# Nanobody replacements against a Desulfuromonas protein

The target was the dinitrogenase iron-molybdenum cofactor biosynthesis domain-containing protein from Desulfuromonas sp.

Target sequence: MKDTAQTETTYTNIAVPYYGSMARPGRGFESIYILASTCAETGIVEDTRIETWTGRSARELAAWLADKKVSGIIADGFSLALEKALNSLNIWSHQEAPGEVHDVIERHWRHMVKAA

Starting nanobody, numbered sequentially along the chain: EVQLVESGGGLVQAGGSLRLSCAASGFTFSDYAMYWYRQAPGKEREWVAAIAIDDWTIYADSVKGRFTISRDNSKNTVYLQMNSLKPEDTAVYYCNVRLPGPLGIGRDYWGQGTQVTVSS

Computed backbone of the complex, before any changes:
């Protein structure tokens, strides 16, 4: 049997704020973000890079994330304004306990798989 | 099935204008932000503009003031009005939407693109 159908591996950027530990975005501090190229099916991180955001508002952060092709952000909390701005741009937000970026992202994917 | 079909590209002299359209189907158009991206030969695809669910518009710095994104929910169509075009705007322009995937993970959908060529 010839099966030429390829499972399409979709990668998306997941943002995780980082400053010694995972921090809530939009708290008025300059923020370092780890952007993780993540397999959408498994939550496995293929690559990471560090970006710095220096804006002032929830909408500026959401727009900056959109520019970085971010589909989702995982942090230890979100203001209501930030959640609204993110959602209006199709960027999901999810709260997780602090941890190393790979573990945080994989924990999120395990939660989504279990809930399905 | 999600489909995005871009149109309106072409050859134009610098300083000219073009209006791109993207007809969408296969999802509830009004529930999602819509995006325009572009890709020049040999370069990575880059974001150009977005229009949020409530018509908040956002632009890349390189196009701000020259390009205008808009949408018509009754026609399931997003538009990109491009004015004061420059040779550096030469690219294939793509319409994009990110929708929930099978495990709740967002999935990008792209059109086939429309070529914009700006001559000197």
């Amino acid at each position: 049997m010839k099966d030429t159908a390829q499972t399409e591996t979709t990668y998306t950027n997941i943002a995780v704020p980082y400053y010694g530990s995972m921090a809530r975005p939009g708290r008025g501090f300059e923020s370092i973000y780890i952007l993780a190229s993540t397999c959408a099916e498994t939550g496995i991180v293929e690559d990471t890079r560090i970006e710095t955001w220096t804006g002032r508002s929830a909408r500026e952060l959401a727009a900056w994330l959109a520019d970085k092709k971010v589909s989702g952000i995982i942090a230890d909390g979100f203001s209501l304004a930030l959640e609204k701005a993110l959602n209006s741009l199709n960027i999901w937000s999810h709260q997780e306990a602090p941890g190393e970026v790979h573990d945080v992202i994989e924990r999120h994917w395990r939660h989504m798989v279990k809930a399905a | 099935e999600v489909q995005l079909v871009e149109s309106g590209g072409g050859l134009v002299q610098a300083g000219g204008s073009l209006r791109l359209s993207c007809a969408a189907s296969g999802f509830t158009f009004s529930d999602y932000a819509m995006y325009w991206y572009r890709q020049a030969p040999g370069k990575e695809r880059e974001w150009v503009a977005a229009i949020a669910i409530d018509d908040w518009t956002i632009y890349a710095d390189s196009v701000k003031g020259r390009f205008t994104i808009s949408r018509d929910n009754s026609k399931n169509t997003v538009y990109l009005q491009m004015n004061s075009l420059k040779p550096e705007d030469t690219a294939v322009y793509y319409c994009n939407v990110r929708l929930p995937g099978p495990l709740g993970i967002g999935r990008d959908y792209w059109g086939q693109g429309t070529q914009v060529t700006v001559s000197s």

Every effect reported here rests on an interface score from a structure prediction model, so structures and outcomes alike were computed, not measured.

## CDR3 and the target's Ser71 and Thr7

Step 1 made the replacement Arg98→Gly in the binder's CDR3. The arginine had hydrogen-bonded to the backbone of target Val70 and rested against Ser71. The variant was a better predicted binder and became the working design. Gly98 formed a backbone hydrogen bond to target Asn90, and binder Asp108 gained a salt bridge with target Lys69. Removing a long, positive side chain probably made room for both.

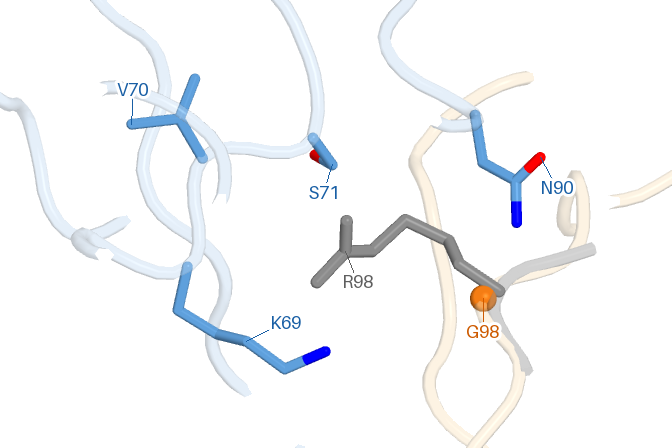
Arg98→Gly, with the old side chain in gray, the new residue in orange, and target Lys69, Val70, Ser71 and Asn90 in blue. Dashes in these pictures mark polar contacts in a single prediction; the text follows the consensus of the predictions, so the two can differ.

Step 2 tried Gly106→Lys, where the glycine had only grazed target Thr12, Ala40, Ser71 and Trp92. It was inferior by the score and was dropped. The lysine lay against target Ser71 and hydrogen-bonded to the Asn90 backbone, which may not have repaid the cost of confining a flexible, charged side chain.

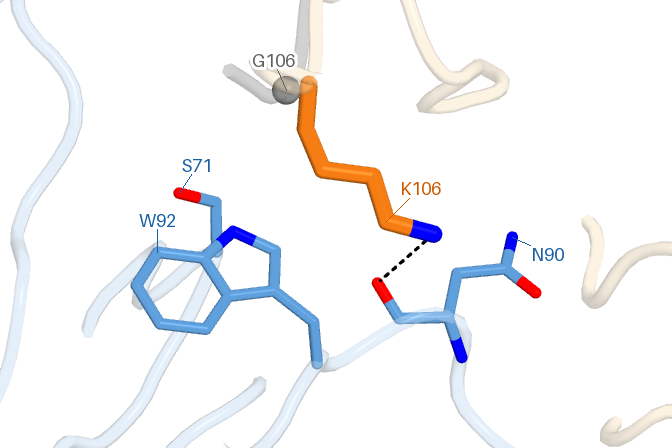
Gly106→Lys beside target Ser71, Asn90 and Trp92.

Step 3 combined Ala50→Gly in CDR2 with Tyr109→Arg in CDR3. The alanine had brushed target Leu89, and the tyrosine had leaned on Thr7. The pair gave a poorer predicted binder and was set aside. Arg109 formed a salt bridge with target Glu8, while Gly50 had no lasting contact. Binder Leu103 reached target Val113, but binder Trp56 left target Ala63. Either replacement could have caused the decline.

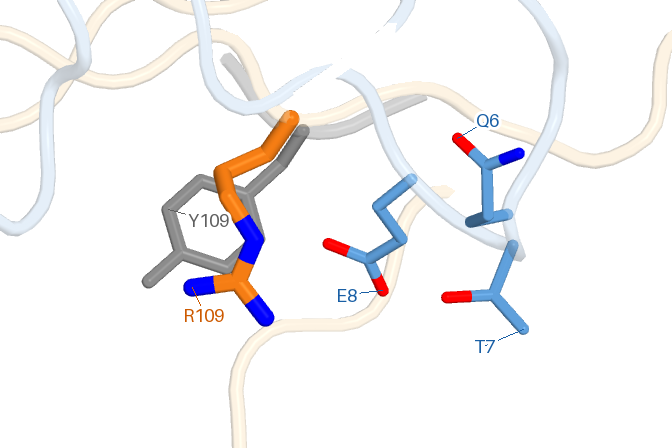
Tyr109→Arg beside target Gln6, Thr7 and Glu8.

## Around target Leu89 and Asn90

Step 4 introduced Tyr32→Phe in CDR1, at a ring that had sat against target Asn90. By the score it was level with the working design, which kept tyrosine. Phenylalanine made the same contact, suggesting that the hydroxyl mattered little. Binder Gly104 also gained a backbone hydrogen bond to target Trp92.

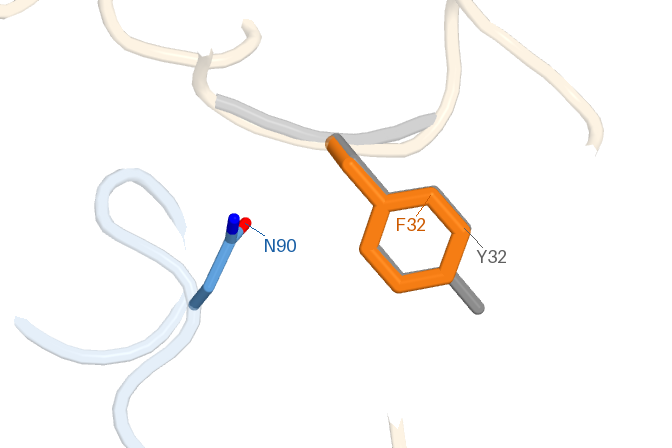
Tyr32→Phe next to target Asn90.

Step 5 made Tyr35→Trp, also in CDR1. The tyrosine had packed against target Ala66 and hydrogen-bonded to the Leu89 backbone. This was a far poorer predicted binder and was discarded. The nanobody could no longer be placed reliably on the target, so no new contacts could be read. The larger indole may not have fitted the space.

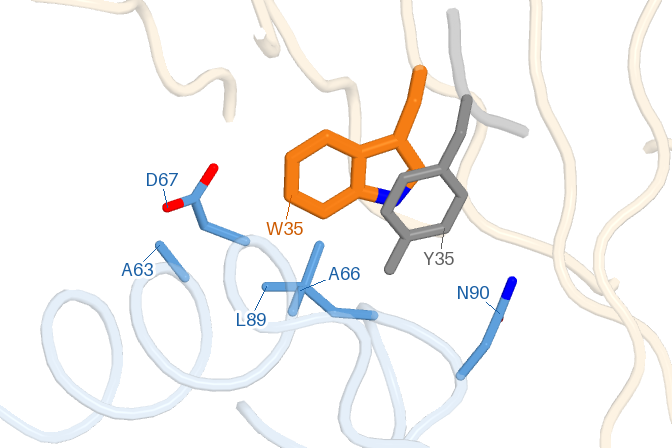
Tyr35→Trp with target Ala63, Ala66, Asp67, Leu89 and Asn90.

Step 6 tested Pro100→Leu at a CDR3 position with no consistent target contact. It proved superior by the score and was carried forward. Leu100 settled against target Asn90 and Trp92, and the nanobody shifted. Binder Asp31 gained a backbone hydrogen bond to target Asn90, binder Ile53 packed against that same residue, and binder Tyr37 hydrogen-bonded to target Asp67.

In exchange, the binder gave up the hydrogen bond from Tyr35 to target Leu89, the salt bridge from Asp54 to target Arg59, and the contact of Trp56 with target Ala63. Added nonpolar contact, release of proline's backbone constraint, or both may have favored the new pose.

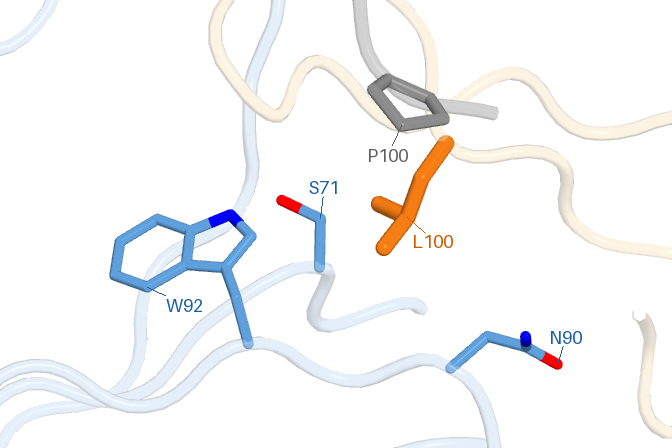
Pro100→Leu near target Ser71, Asn90 and Trp92.

## CDR3, the target's chain ends and Lys69

Step 7 made Tyr109→Phe, removing the hydroxyl from the ring that lay on target Thr7. The result was far inferior by the score, and tyrosine stayed. Phe109 lay on target Glu8 instead, and the pose moved. The contacts that binder Asp31, Tyr37 and Ile53 had gained in step 6 disappeared, while its earlier Tyr35 hydrogen bond and Asp54 salt bridge returned. Tyrosine seemed to help hold the newer pose, although no hydrogen bond from its hydroxyl to the target explained why.

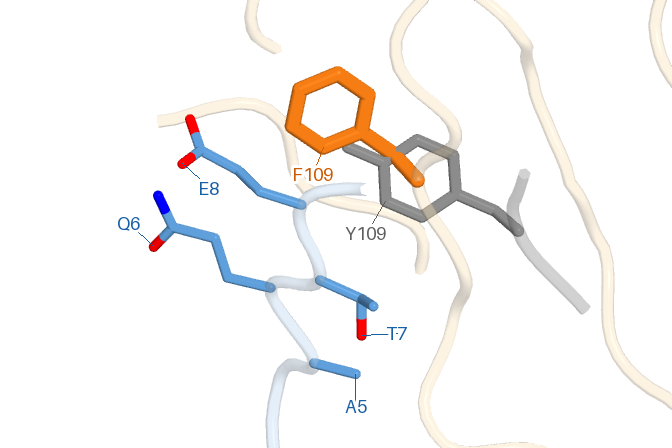
Tyr109→Phe alongside target Ala5, Gln6, Thr7 and Glu8.

In step 8 the replacement was Leu103→Trp, where leucine had touched target Trp109 and Met112. A poorer predicted binder resulted, and it was not kept. The tryptophan retained both partners, added target Ile14, Thr38, Ala40, Gly43, Ile105 and His108, and hydrogen-bonded to that histidine. However, binder Asp54 and Trp56 lost their interactions with target Ser88, and binder Leu100 left target Trp92. Accommodating the large ring probably cost more elsewhere than it gained locally.

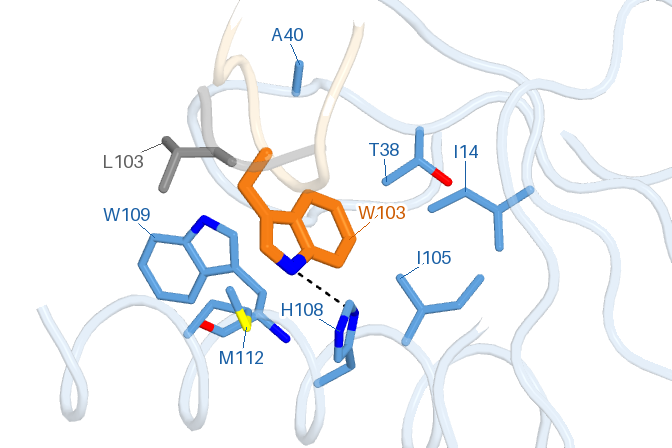
Leu103→Trp among target Ile14, Thr38, Ala40, Ile105, His108, Trp109 and Met112.

Step 9 tried Asp108→Gln. The aspartate had lain against target Lys69 and formed a salt bridge with it. By the score this variant was far inferior, so aspartate remained. Gln108 merely skimmed target Thr7, and the nanobody shifted, losing the same Asp31, Tyr37 and Ile53 contacts as in step 7. A neutral amide cannot replace a charge pair, and this pair likely anchored CDR3.

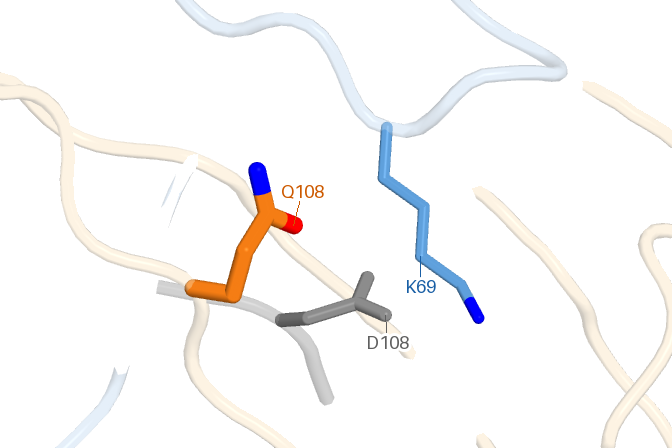
Asp108→Gln with target Lys69.

Step 10 paired Arg107→Leu with Tyr109→Phe. The arginine had made glancing contact with target Glu8 and Thr9, and the tyrosine had rested on Thr7. The variant was neither a better nor a poorer predicted binder, and the working design stood. Leu107 packed against target Thr10 and Phe109 against Glu8, while binder Leu103 gained target Val113 and binder Leu100 lost target Trp92. Since Phe109 alone had been very costly, Leu107 apparently compensated, perhaps by giving the loop another hold on the target's N-terminal segment.

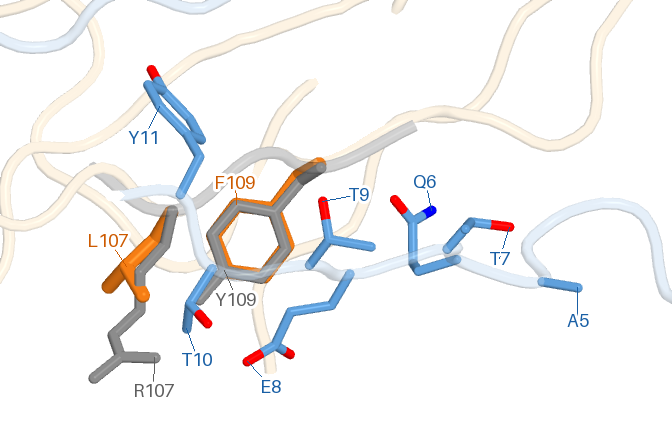
Arg107→Leu and Tyr109→Phe along the target stretch from Ala5 to Tyr11.

Step 11 combined Asp55→Gly in CDR2 with Tyr109→Phe. The aspartate had no stable partner on the target, whereas the tyrosine had Thr7. This pair was a far poorer predicted binder and was dropped. Neither new residue kept in touch with the target, and the pose shifted much as in step 7. Phe109 was probably enough to explain the decline, with Gly55 offering no rescue.

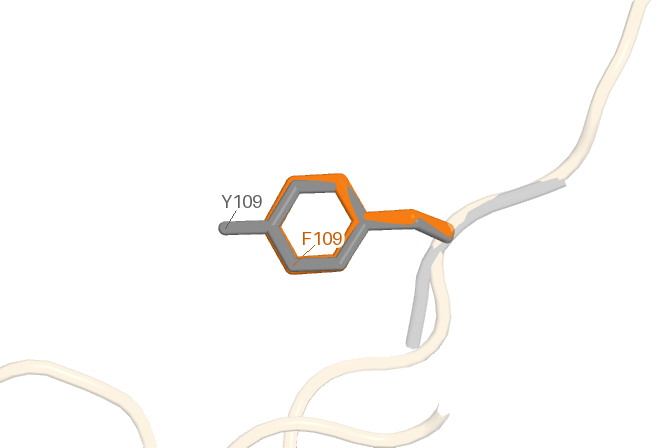
Tyr109→Phe, with the old binder laid onto the new pose and no target residue close enough to draw.

Step 12 made Tyr109→Leu, again changing the side chain on target Thr7. It was far inferior by the score and was rejected. Leucine found no steady partner, and the nanobody again moved and lost its step 6 contacts through Asp31, Tyr37 and Ile53. Hydrophobicity alone thus seemed insufficient at this position.

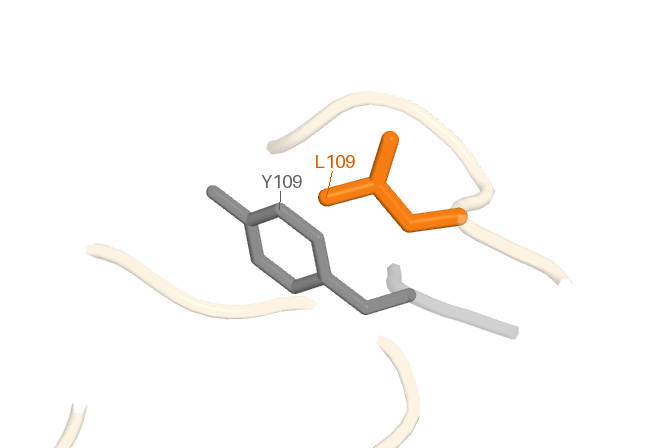
Tyr109→Leu, with the old binder superimposed on the new pose and no target residue within drawing range.

## CDR2 near target Ser88, and the middle of CDR3

Step 13 joined Trp56→Gly with Arg107→His. The tryptophan had covered target Arg59, Ala85, Ser88 and Leu89, while the arginine had lightly touched Glu8 and Thr9. The combination made a poorer predicted binder and was not adopted. His107 hydrogen-bonded to target Glu8 and met Thr10, but Gly56 scarcely reached Arg59. Binder Asp54 switched from target Ser88 to Arg59, and binder Ile58 gained target Leu89 while losing Glu60. Loss of the broad aromatic surface was the likelier cause, though neither replacement was tested alone.

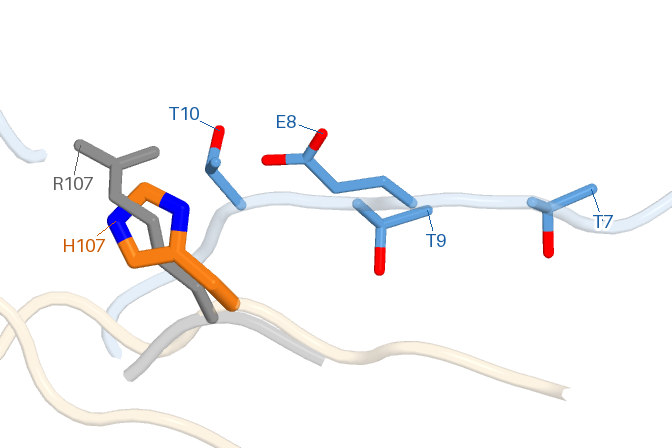
Arg107→His beside target Thr7, Glu8, Thr9 and Thr10.

Step 14 brought together Ala52→Ser and Gly106→Arg. The alanine had sat against target Ser88, and the glycine, in this pose, had just brushed Tyr11 and Ser71. The variant was superior by the score, and both replacements entered the working design. Ser52 kept the Ser88 contact. Arg106 stretched along target Lys69, Val70 and Ser71 and made a backbone hydrogen bond to Ser71, while binder Leu103 left target Trp109.

The added packing may have outweighed the repulsion between Arg106 and target Lys69, but the credit could not be divided between the replacements. Lysine at 106 had been tried in the earlier pose and without Ser52, so step 2 was not a direct comparison.

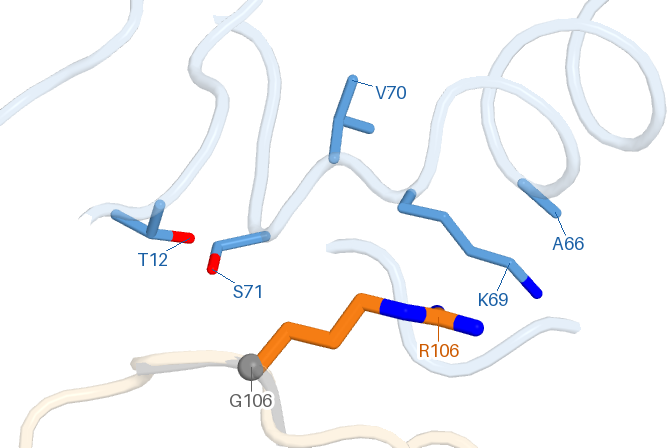
Gly106→Arg with target Thr12, Ala66, Lys69, Val70 and Ser71.

Step 15 made Ser52→Tyr and Arg106→Ser, changing the residues that touched target Ser88 and the stretch from Lys69 to Ser71. A far poorer predicted binder emerged, and neither replacement was kept. No trustworthy pose was obtained, so contacts could not explain the result. Tyrosine may have crowded target Ser88, serine may have forfeited the arginine's packing, or both.

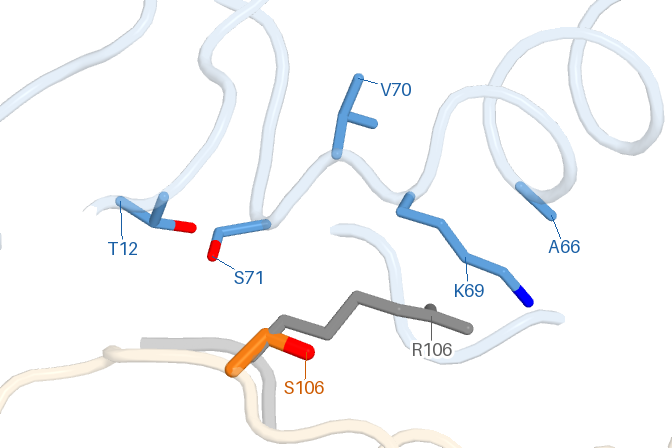
Arg106→Ser, with the variant laid onto the earlier design's pose near target Thr12, Ala66, Lys69, Val70 and Ser71.

Step 16 tested Ile53→Met in CDR2. The isoleucine had touched target Ser88 and Asn90 and shared a backbone-to-backbone hydrogen bond with Ser88. The score was essentially unchanged, and isoleucine stayed. Methionine preserved that bond and packed against target Asn87 and Ser88, while binder Tyr37 added packing on target Asp67. A main-chain bond can survive a change of side chain, which may explain the tolerance.

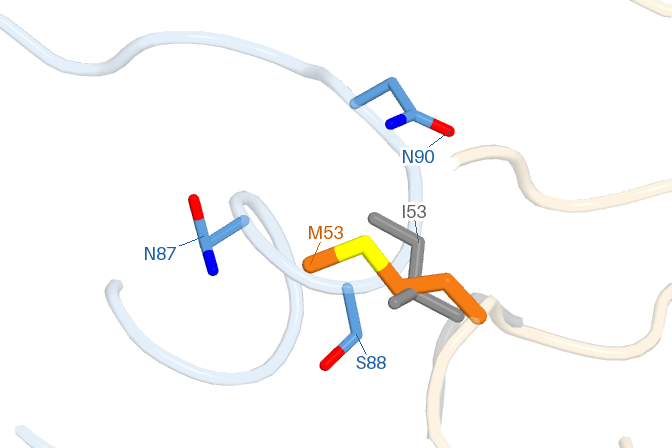
Ile53→Met beside target Asn87, Ser88 and Asn90.

## The whole interface

The best design overall came from step 14 and carried Ala52→Ser, Arg98→Gly, Pro100→Leu and Gly106→Arg. It was a far better predicted binder than the starting nanobody, with a confidently modelled interface.

Final sequence: EVQLVESGGGLVQAGGSLRLSCAASGFTFSDYAMYWYRQAPGKEREWVAAISIDDWTIYADSVKGRFTISRDNSKNTVYLQMNSLKPEDTAVYYCNVGLLGPLGIRRDYWGQGTQVTVSS

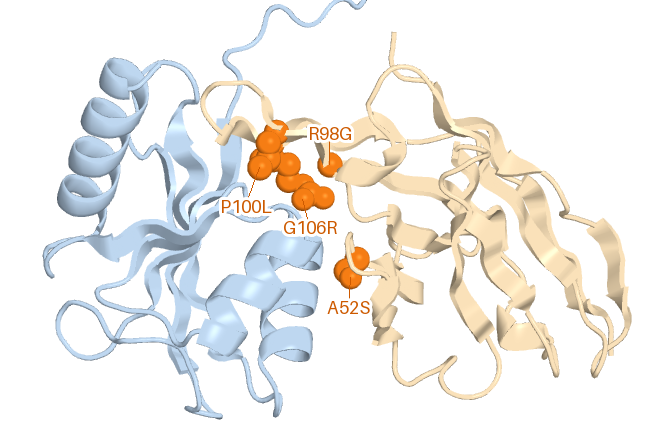
The whole final complex, with the target in pale blue, the binder in pale orange and the side chains that differ from the start as orange spheres.

The predictions favored a binder that gripped target Ser88, Leu89 and Asn90 through backbone hydrogen bonds from Asp31, Ala33 and Ile53. Around these bonds they favored a ring at binder position 32, tyrosine at 35, leucine at 100, and probably a small residue at 52 and a broad aromatic at 56. Phenylalanine at 32 and methionine at 53 were tolerated.

Target Lys69 was the other focus, met by the negative charge of binder Asp108, hydrogen bonds from Tyr37 and Asn96, and packing from Trp110. Nearby in the binder, the predictions preferred glycine to arginine at 98, and favored Arg106 when it came with Ser52. Toward the target's N-terminus they favored tyrosine at binder position 109, accepting phenylalanine only alongside Leu107.

They argued against neutralizing binder Asp108, replacing Tyr109 on its own, or placing tryptophan at 35 or 103. Extra contacts at one position did not reliably improve predicted binding, and had to be weighed against what the rest of the interface gave up.